# A nanobody against a MoaD/ThiS family protein

The starting design was a nanobody of 125 residues, set against a MoaD/ThiS family protein from the TACK group. All structures and binding changes described here came from computation, and none was observed experimentally.

Target sequence: MKEIKVRIYPDLKNVMVIEVNTLSVKEVLETLKDVLKLQGQYVIVKNGKILGDEEYISNHDEITLVPVIEGG

Starting nanobody: QVQLVESGGGSVQAGGSLRLSCVASGDTSRVDTMGWFRQAPGKEREGVAALNTDSGIKYYADSVKGRFTVSLDNAKNTVYLQMNSLKPEDTALYYCAAIDKDSNFTYRAESVSYWGQGTQVTVSA

Predicted starting complex, target first:
């Protein structure tokens, strides 16, 4: 089981550690939207960079979920 | 309506362990997240640990990861919080929380649909 640290814009001081079984950006986004019941579309930001669906994050990474106005 | 009843709180020395239980009753058919929040004096109520009942995925506050484990017994509608390696900083009133599938965000107190009465955990140095 892998884990990641997650913040959700605009609540950046609240960090959650979430257990995941994949590190693919696409599947992590799907998992987090389902588990956290996020409405609309989000992107993963790591170190100030938006990650694409084909990318992977690393175990123990800290990421930020940022809502996207278009798409949903 | 859902009713939540916590038990298992108490006093323990630092390094000790406690296990909290929370029994849910009533119409739980729309509850899809159960977990624990805590509130220390002078602080906001903060999330501690929770799990999604459909997927089994768990999430934790960074400060408790590796020390606390949340679990669920579906047959008894009971969620547990196993607290190991307790620190004085863990002293707080611990609340059981249940979140309906209609809620938008599950990680913040504002999204909680049902609260328990709270059980006190006190950790002495």

Residues are numbered sequentially along each chain, without an antibody numbering scheme.

The binder lay along a target strand, with Lys58 and Tyr60 hydrogen bonding backbone to backbone with the target's Glu19 and Val17. Framework residues Asp62 and Lys65 added salt bridges. CDR2 rested against the end of a target helix, CDR3 ran past the following loop, and Asp32 of CDR1 paired with the target's Lys37. Each variant was compared with the parent sequence, the best design up to that point.

## CDR2, CDR3 and the target's helix

For tyrosine 59 to glutamate with asparagine 104 to phenylalanine, the computation gave much weaker binding. In the parent sequence, CDR2's Tyr59 lay on the target's Ile18, Val35 and Leu36, and CDR3's Asn104 touched its Gln39. The variant could not be placed reliably. A charge would plausibly be unwelcome on that hydrophobic patch, but either mutation could have been responsible.

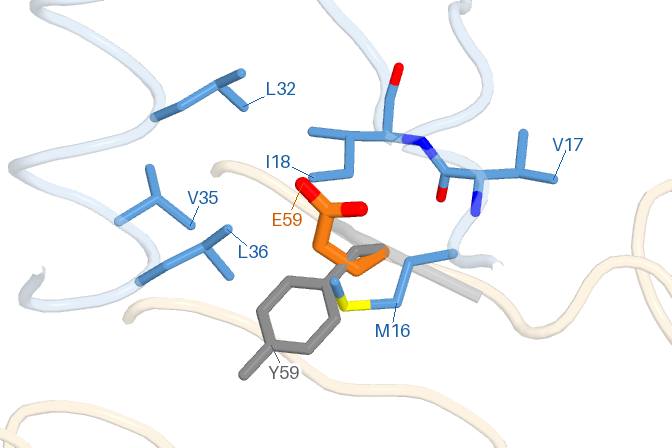
Tyrosine 59 to glutamate, laid onto the parent's pose near the target's Ile18, Val35 and Leu36, with the old side chain gray, the new one orange and target residues blue. Throughout, dashed lines are the polar contacts of just the one model drawn; the text follows the consensus of the predictions, so the two can differ.

The predicted outcome of serine 55 to arginine with arginine 108 to tyrosine was a gain in binding. Ser55 in CDR2 had only grazed the target's Val35. The longer arginine lay along the helix, hydrogen bonding to Thr31 and forming a salt bridge with Asp34. In CDR3, Tyr108 hydrogen bonded to the target's Asp11, which Arg108 had hardly reached. Either could have outweighed the contacts lost at the binder's Asp100 and Thr106, and both mutations entered the parent sequence.

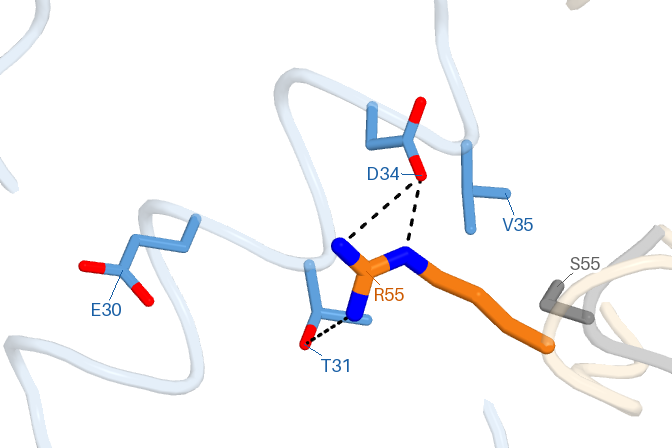
Serine 55 to arginine beside the target's Thr31, Asp34 and Val35.

With threonine 33 to tyrosine and tyrosine 107 to methionine, the binder was predicted to hold the target far less firmly. Thr33 in CDR1 had made no lasting contact, whereas Tyr107 in CDR3 had rested on the target's Asn14 and Met16. No dependable pose emerged, so added bulk in CDR1 and the missing CDR3 ring both remained possible causes.

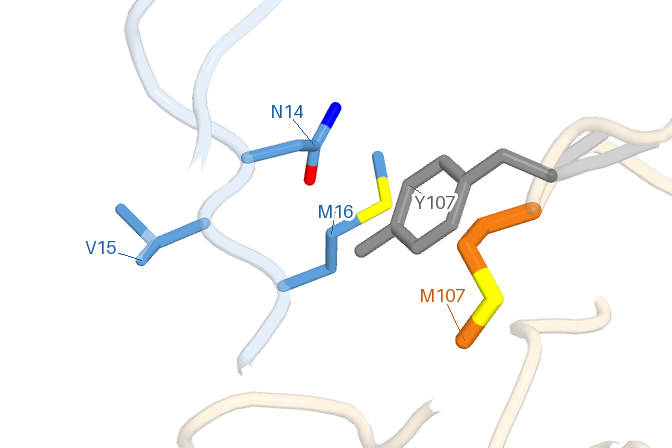
Tyrosine 107 to methionine, laid onto the parent's pose near the target's Asn14 and Met16.

In the variant combining tyrosine 59 to histidine and serine 103 to threonine, the modelled interaction suffered badly. His59 still met the target's Ile18 but lost Val35 and Leu36, while CDR3's position 103 stayed peripheral. The binder's Asp32 also came near the like-charged Asp34 of the target. The smaller, more polar ring probably covered the hydrophobic patch poorly, though it was not tested alone.

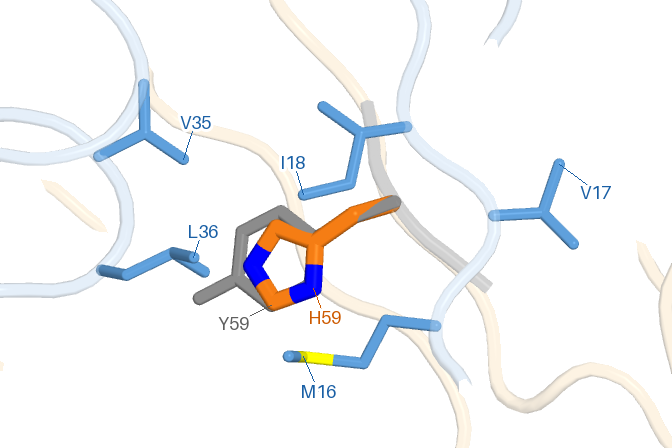
Tyrosine 59 to histidine among the target's Ile18, Val35 and Leu36.

## The three loops across the target's face

Much weaker binding was computed for aspartate 32 to tryptophan with asparagine 52 to tyrosine. Asp32 had formed the salt bridge to the target's Lys37, and Asn52 in CDR2 had leaned on its Val35. The pair removed a charge and introduced large rings that may have crowded the helix end, but the pose was too uncertain to tell.

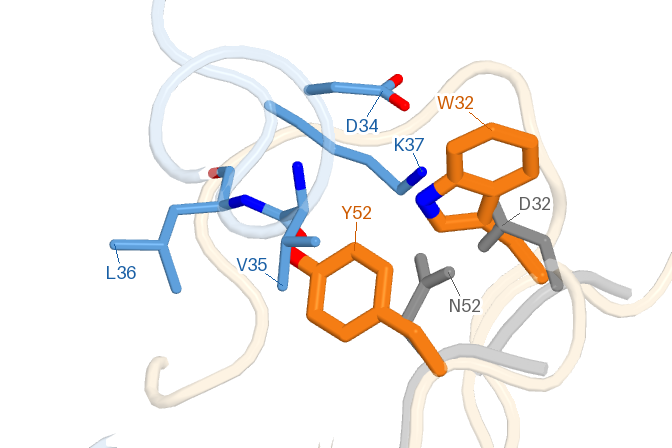
Aspartate 32 to tryptophan and asparagine 52 to tyrosine, laid onto the parent's pose near the target's Val35 and Lys37.

Tyrosine 59 to asparagine with phenylalanine 105 to tryptophan resulted in a predicted loss of binding. Like histidine, Asn59 reached only the target's Ile18. In CDR3, Trp105 lay against the target's Leu36 and Lys37, giving up the phenylalanine's contact with Leu38 and backbone hydrogen bond to Lys37. Thinner coverage of the hydrophobic patch was again a plausible contributor.

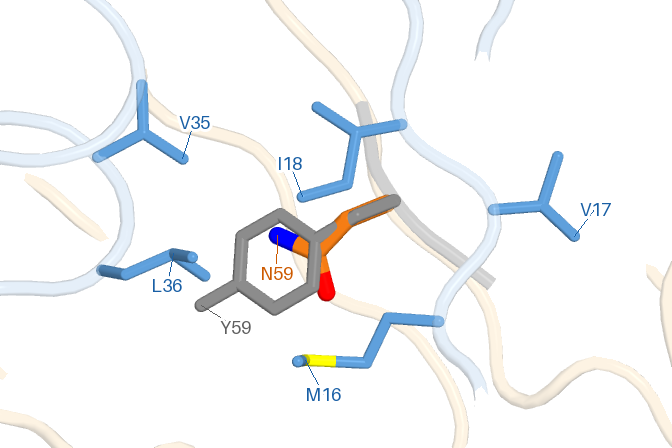
Tyrosine 59 to asparagine near the target's Ile18, Val35 and Leu36.

With tyrosine 107 to phenylalanine alone, the binder held the target less firmly in the model. The ring stayed on the target's Met16 but no longer touched Asn14, and the binder's Arg55 lost its packing against Thr31, although Asp100 regained a hydrogen bond. Only a hydroxyl had been removed, suggesting that this partly polar site suited a ring with a polar tip.

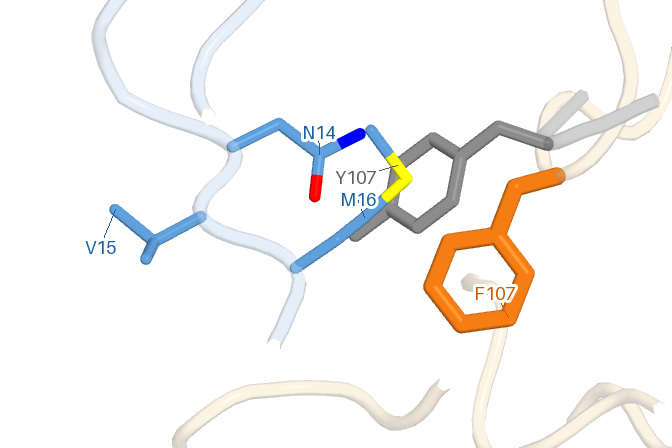
Tyrosine 107 to phenylalanine beside the target's Asn14 and Met16.

In the aspartate 32 to threonine variant, the predicted interaction suffered greatly. Neutral Thr32 scarcely reached the target's Lys37, and the salt bridge disappeared. With no other mutation present, this was good evidence that the charge pair mattered, consistent with the earlier tryptophan variant.

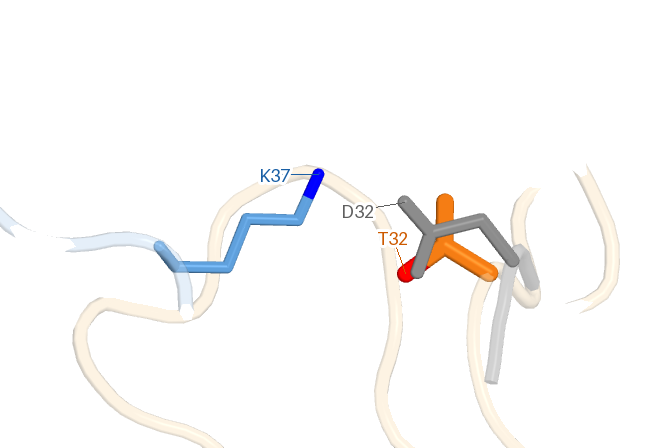
Aspartate 32 to threonine opposite the target's Lys37.

## Around the end of the helix

Tighter binding was computed for threonine 106 to proline. This CDR3 threonine had hydrogen bonded to the backbone of the target's Val35 and Leu36. Proline lost those bonds and sat against Leu36 and Lys37, while the binder's Tyr59 slipped off Leu36. The contacts alone did not explain the gain, though proline may have stiffened the loop in a suitable shape. Pro106 was carried forward.

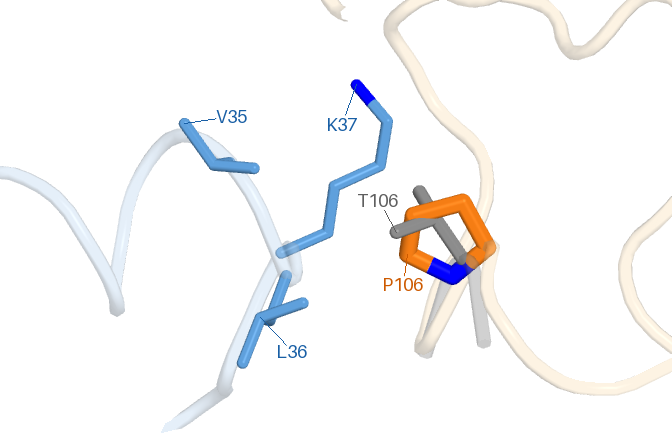
Threonine 106 to proline against the target's Val35, Leu36 and Lys37.

The expected outcome of serine 103 to aspartate was a loss of binding. Like the serine, Asp103 only brushed the target's Lys37, and it formed no salt bridge. The binder's Tyr59 even regained its contact with Leu36, so the contacts offered no clear cause. An acid placed near a lysine did not necessarily pair with it.

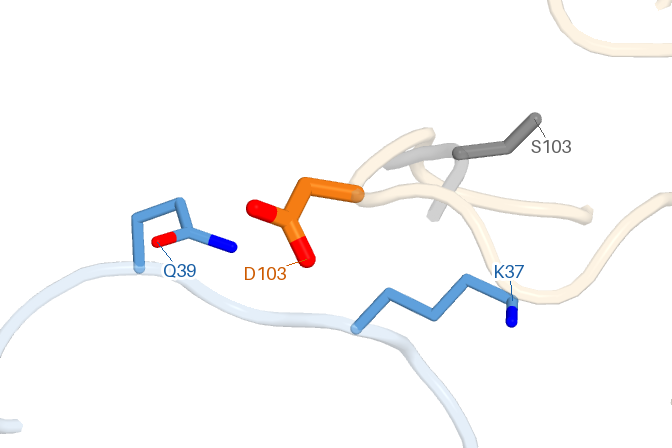
Serine 103 to aspartate near the target's Lys37 and Gln39.

Carrying asparagine 52 to glutamate and tyrosine 59 to phenylalanine, the binder was predicted to grip the target less firmly. Glu52 still touched the target's Val35, and Phe59 kept Ile18 and Val35 while adding Leu36. Since packing survived, the cost may have come from a charge beside a hydrophobic residue or from the missing hydroxyl.

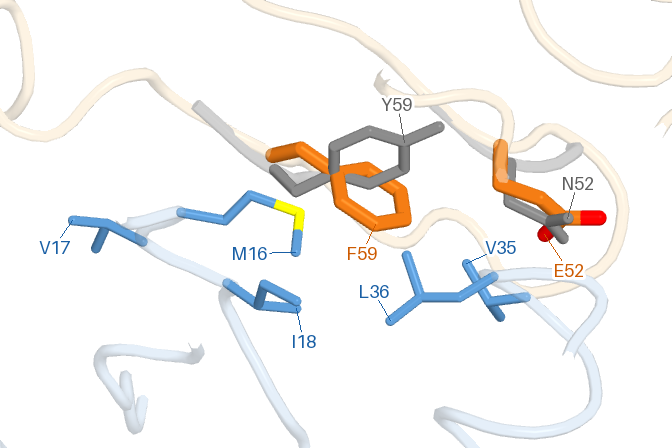
Asparagine 52 to glutamate and tyrosine 59 to phenylalanine near the target's Ile18, Val35 and Leu36.

With isoleucine 57 to methionine and phenylalanine 105 to tyrosine, the computed interaction suffered severely. In CDR2, Met57 touched the target's Thr31 and Val35 just as isoleucine had. Tyr105 kept the contact with Ile8 and the backbone hydrogen bond to Leu36 but lost Leu38. These modest differences did not account for so large a drop.

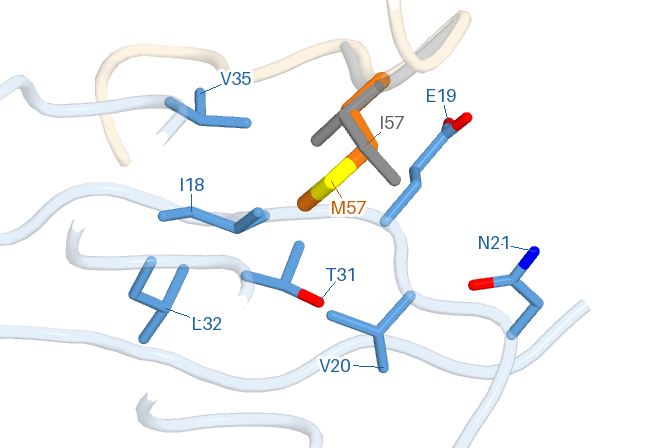
Isoleucine 57 to methionine beside the target's Thr31 and Val35.

## Along CDR3

The computation gave weaker binding for phenylalanine 105 to isoleucine with tyrosine 108 to tryptophan. Ile105 left the target's Ile8, Leu36 and Leu38 and merely grazed Lys37. Trp108 traded the hydrogen bond to Asp11 for contact with Met16, and the binder's Lys101 and Pro106 lost contacts with Lys37. The loop appeared to have shifted, though neither mutation could be singled out.

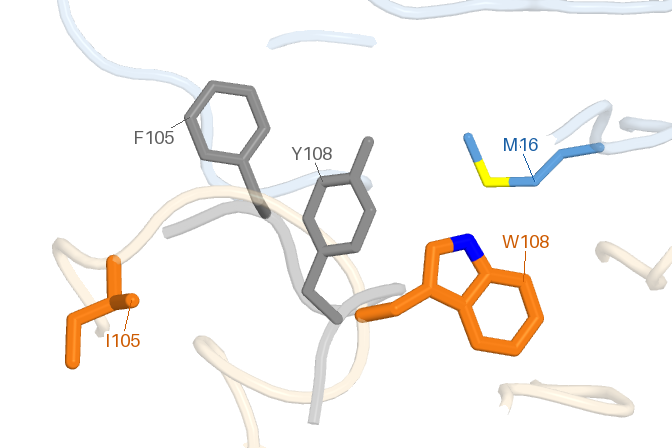
Phenylalanine 105 to isoleucine and tyrosine 108 to tryptophan, with the parent laid onto the new pose and the target's Met16 drawn.

The modelled result of phenylalanine 105 to proline with tyrosine 107 to asparagine was a loss of binding. Pro105 touched the target's Lys37 in place of the phenylalanine's partners, and Asn107 held neither Asn14 nor Met16. The disturbance extended to CDR2, where Ile57 came off the helix. The result was compatible with a preference for tyrosine at 107, although the proline could have contributed.

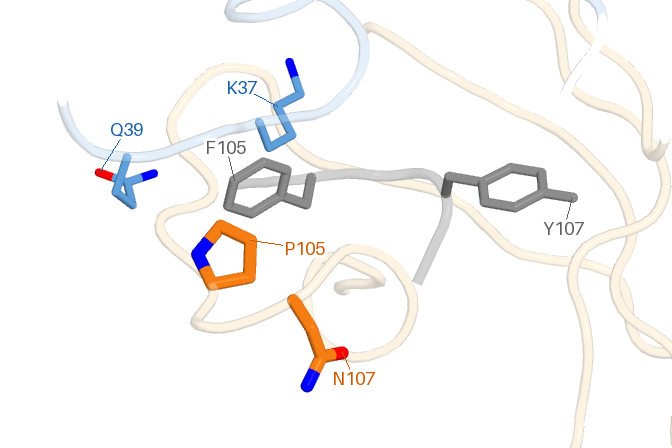
Phenylalanine 105 to proline and tyrosine 107 to asparagine, with the parent laid onto the new pose near the target's Lys37 and Gln39.

With asparagine 104 to glycine and phenylalanine 105 to asparagine, the binder was predicted to hold the target more firmly. Gly104 gave up a hydrogen bond to the target's Gln39, and Asn105 rested on Leu36 without reaching Ile8 or Leu38. Meanwhile the binder's Asp100 gained a backbone hydrogen bond with Lys37, and Tyr108 settled against Asp11. Glycine's freedom may have let the loop seat better, so the phenylalanine had not been indispensable. Both mutations joined the parent sequence.

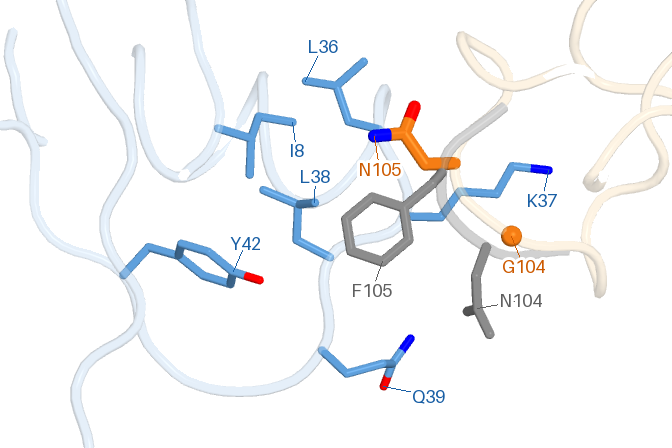
Asparagine 104 to glycine and phenylalanine 105 to asparagine near the target's Leu36, Lys37 and Gln39.

In the aspartate 102 to tyrosine variant, the predicted interaction was essentially unaffected. Asp102 had hardly touched the target's Lys37, and Tyr102 found no steady partner. The binder's Tyr108 lost its packing on Asp11 at no evident cost. Position 102 apparently lay outside the working interface, and the aspartate stayed.

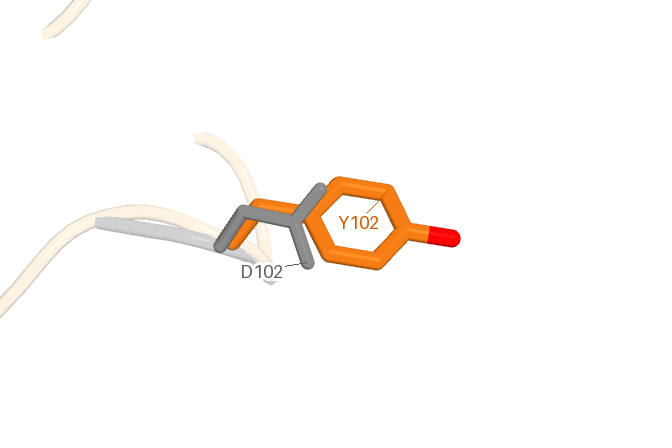
Aspartate 102 to tyrosine, with no target residue close enough to be drawn.

Weaker binding was computed for glycine 104 to valine. Valine added contact with the target's Gln39, but the binder's Asp100 lost its hydrogen bond to Lys37, and Asn105 exchanged packing on Leu36 for a backbone bond. A branched side chain probably restricted the loop, supporting the idea that glycine suited this position.

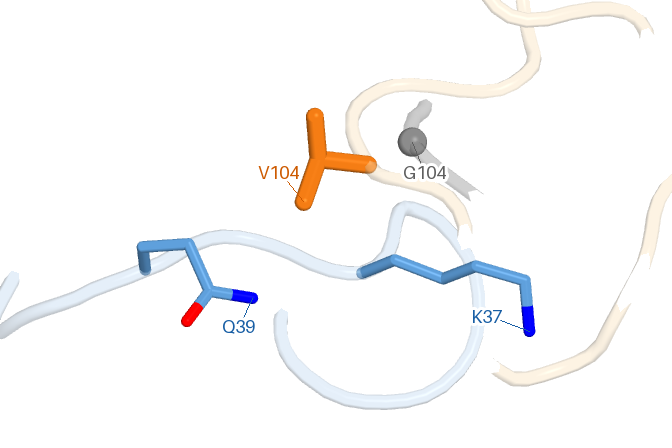
Glycine 104 to valine near the target's Lys37 and Gln39.

## The whole interface

The best design carried Arg55, Gly104, Asn105, Pro106 and Tyr108. It had a confidently modelled interface and was predicted to bind much more tightly than the start.

Final nanobody: QVQLVESGGGSVQAGGSLRLSCVASGDTSRVDTMGWFRQAPGKEREGVAALNTDRGIKYYADSVKGRFTVSLDNAKNTVYLQMNSLKPEDTALYYCAAIDKDSGNPYYAESVSYWGQGTQVTVSA

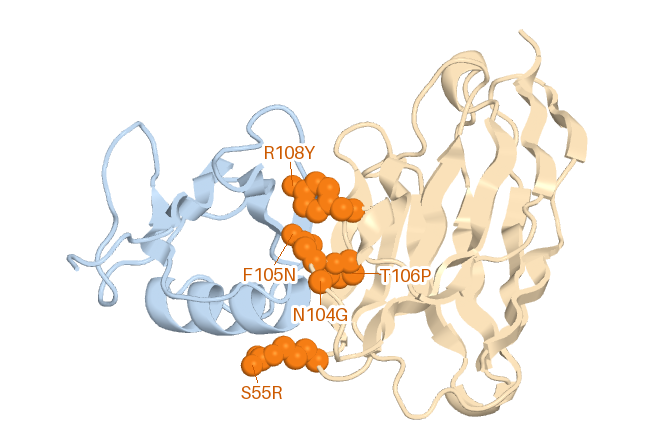
The final complex, with the target pale blue, the binder pale orange and side chains differing from the start as orange spheres.

The predictions favored an acid at binder position 32, facing the target's Lys37, and tyrosine at 107, spanning Asn14 and Met16. Arg55 opposite the target's Asp34 and Tyr108 opposite Asp11 were favored as a pair. Tyr59 and Ile57 covered the hydrophobic surface around the target's Val35, and every variant replacing either fared worse, though always with a second mutation. The strand pairing through binder positions 58 and 60 and the salt bridges from Asp62 and Lys65 persisted but were never tested.

In CDR3, shape seemed to matter more than bulk: the predictions favored glycine at 104, accompanied by asparagine at 105, and proline at 106. They argued against neutralizing position 32, removing the hydroxyl at 107, putting an acid at 103 or valine at 104, and, less certainly, placing small polar or charged side chains at 59.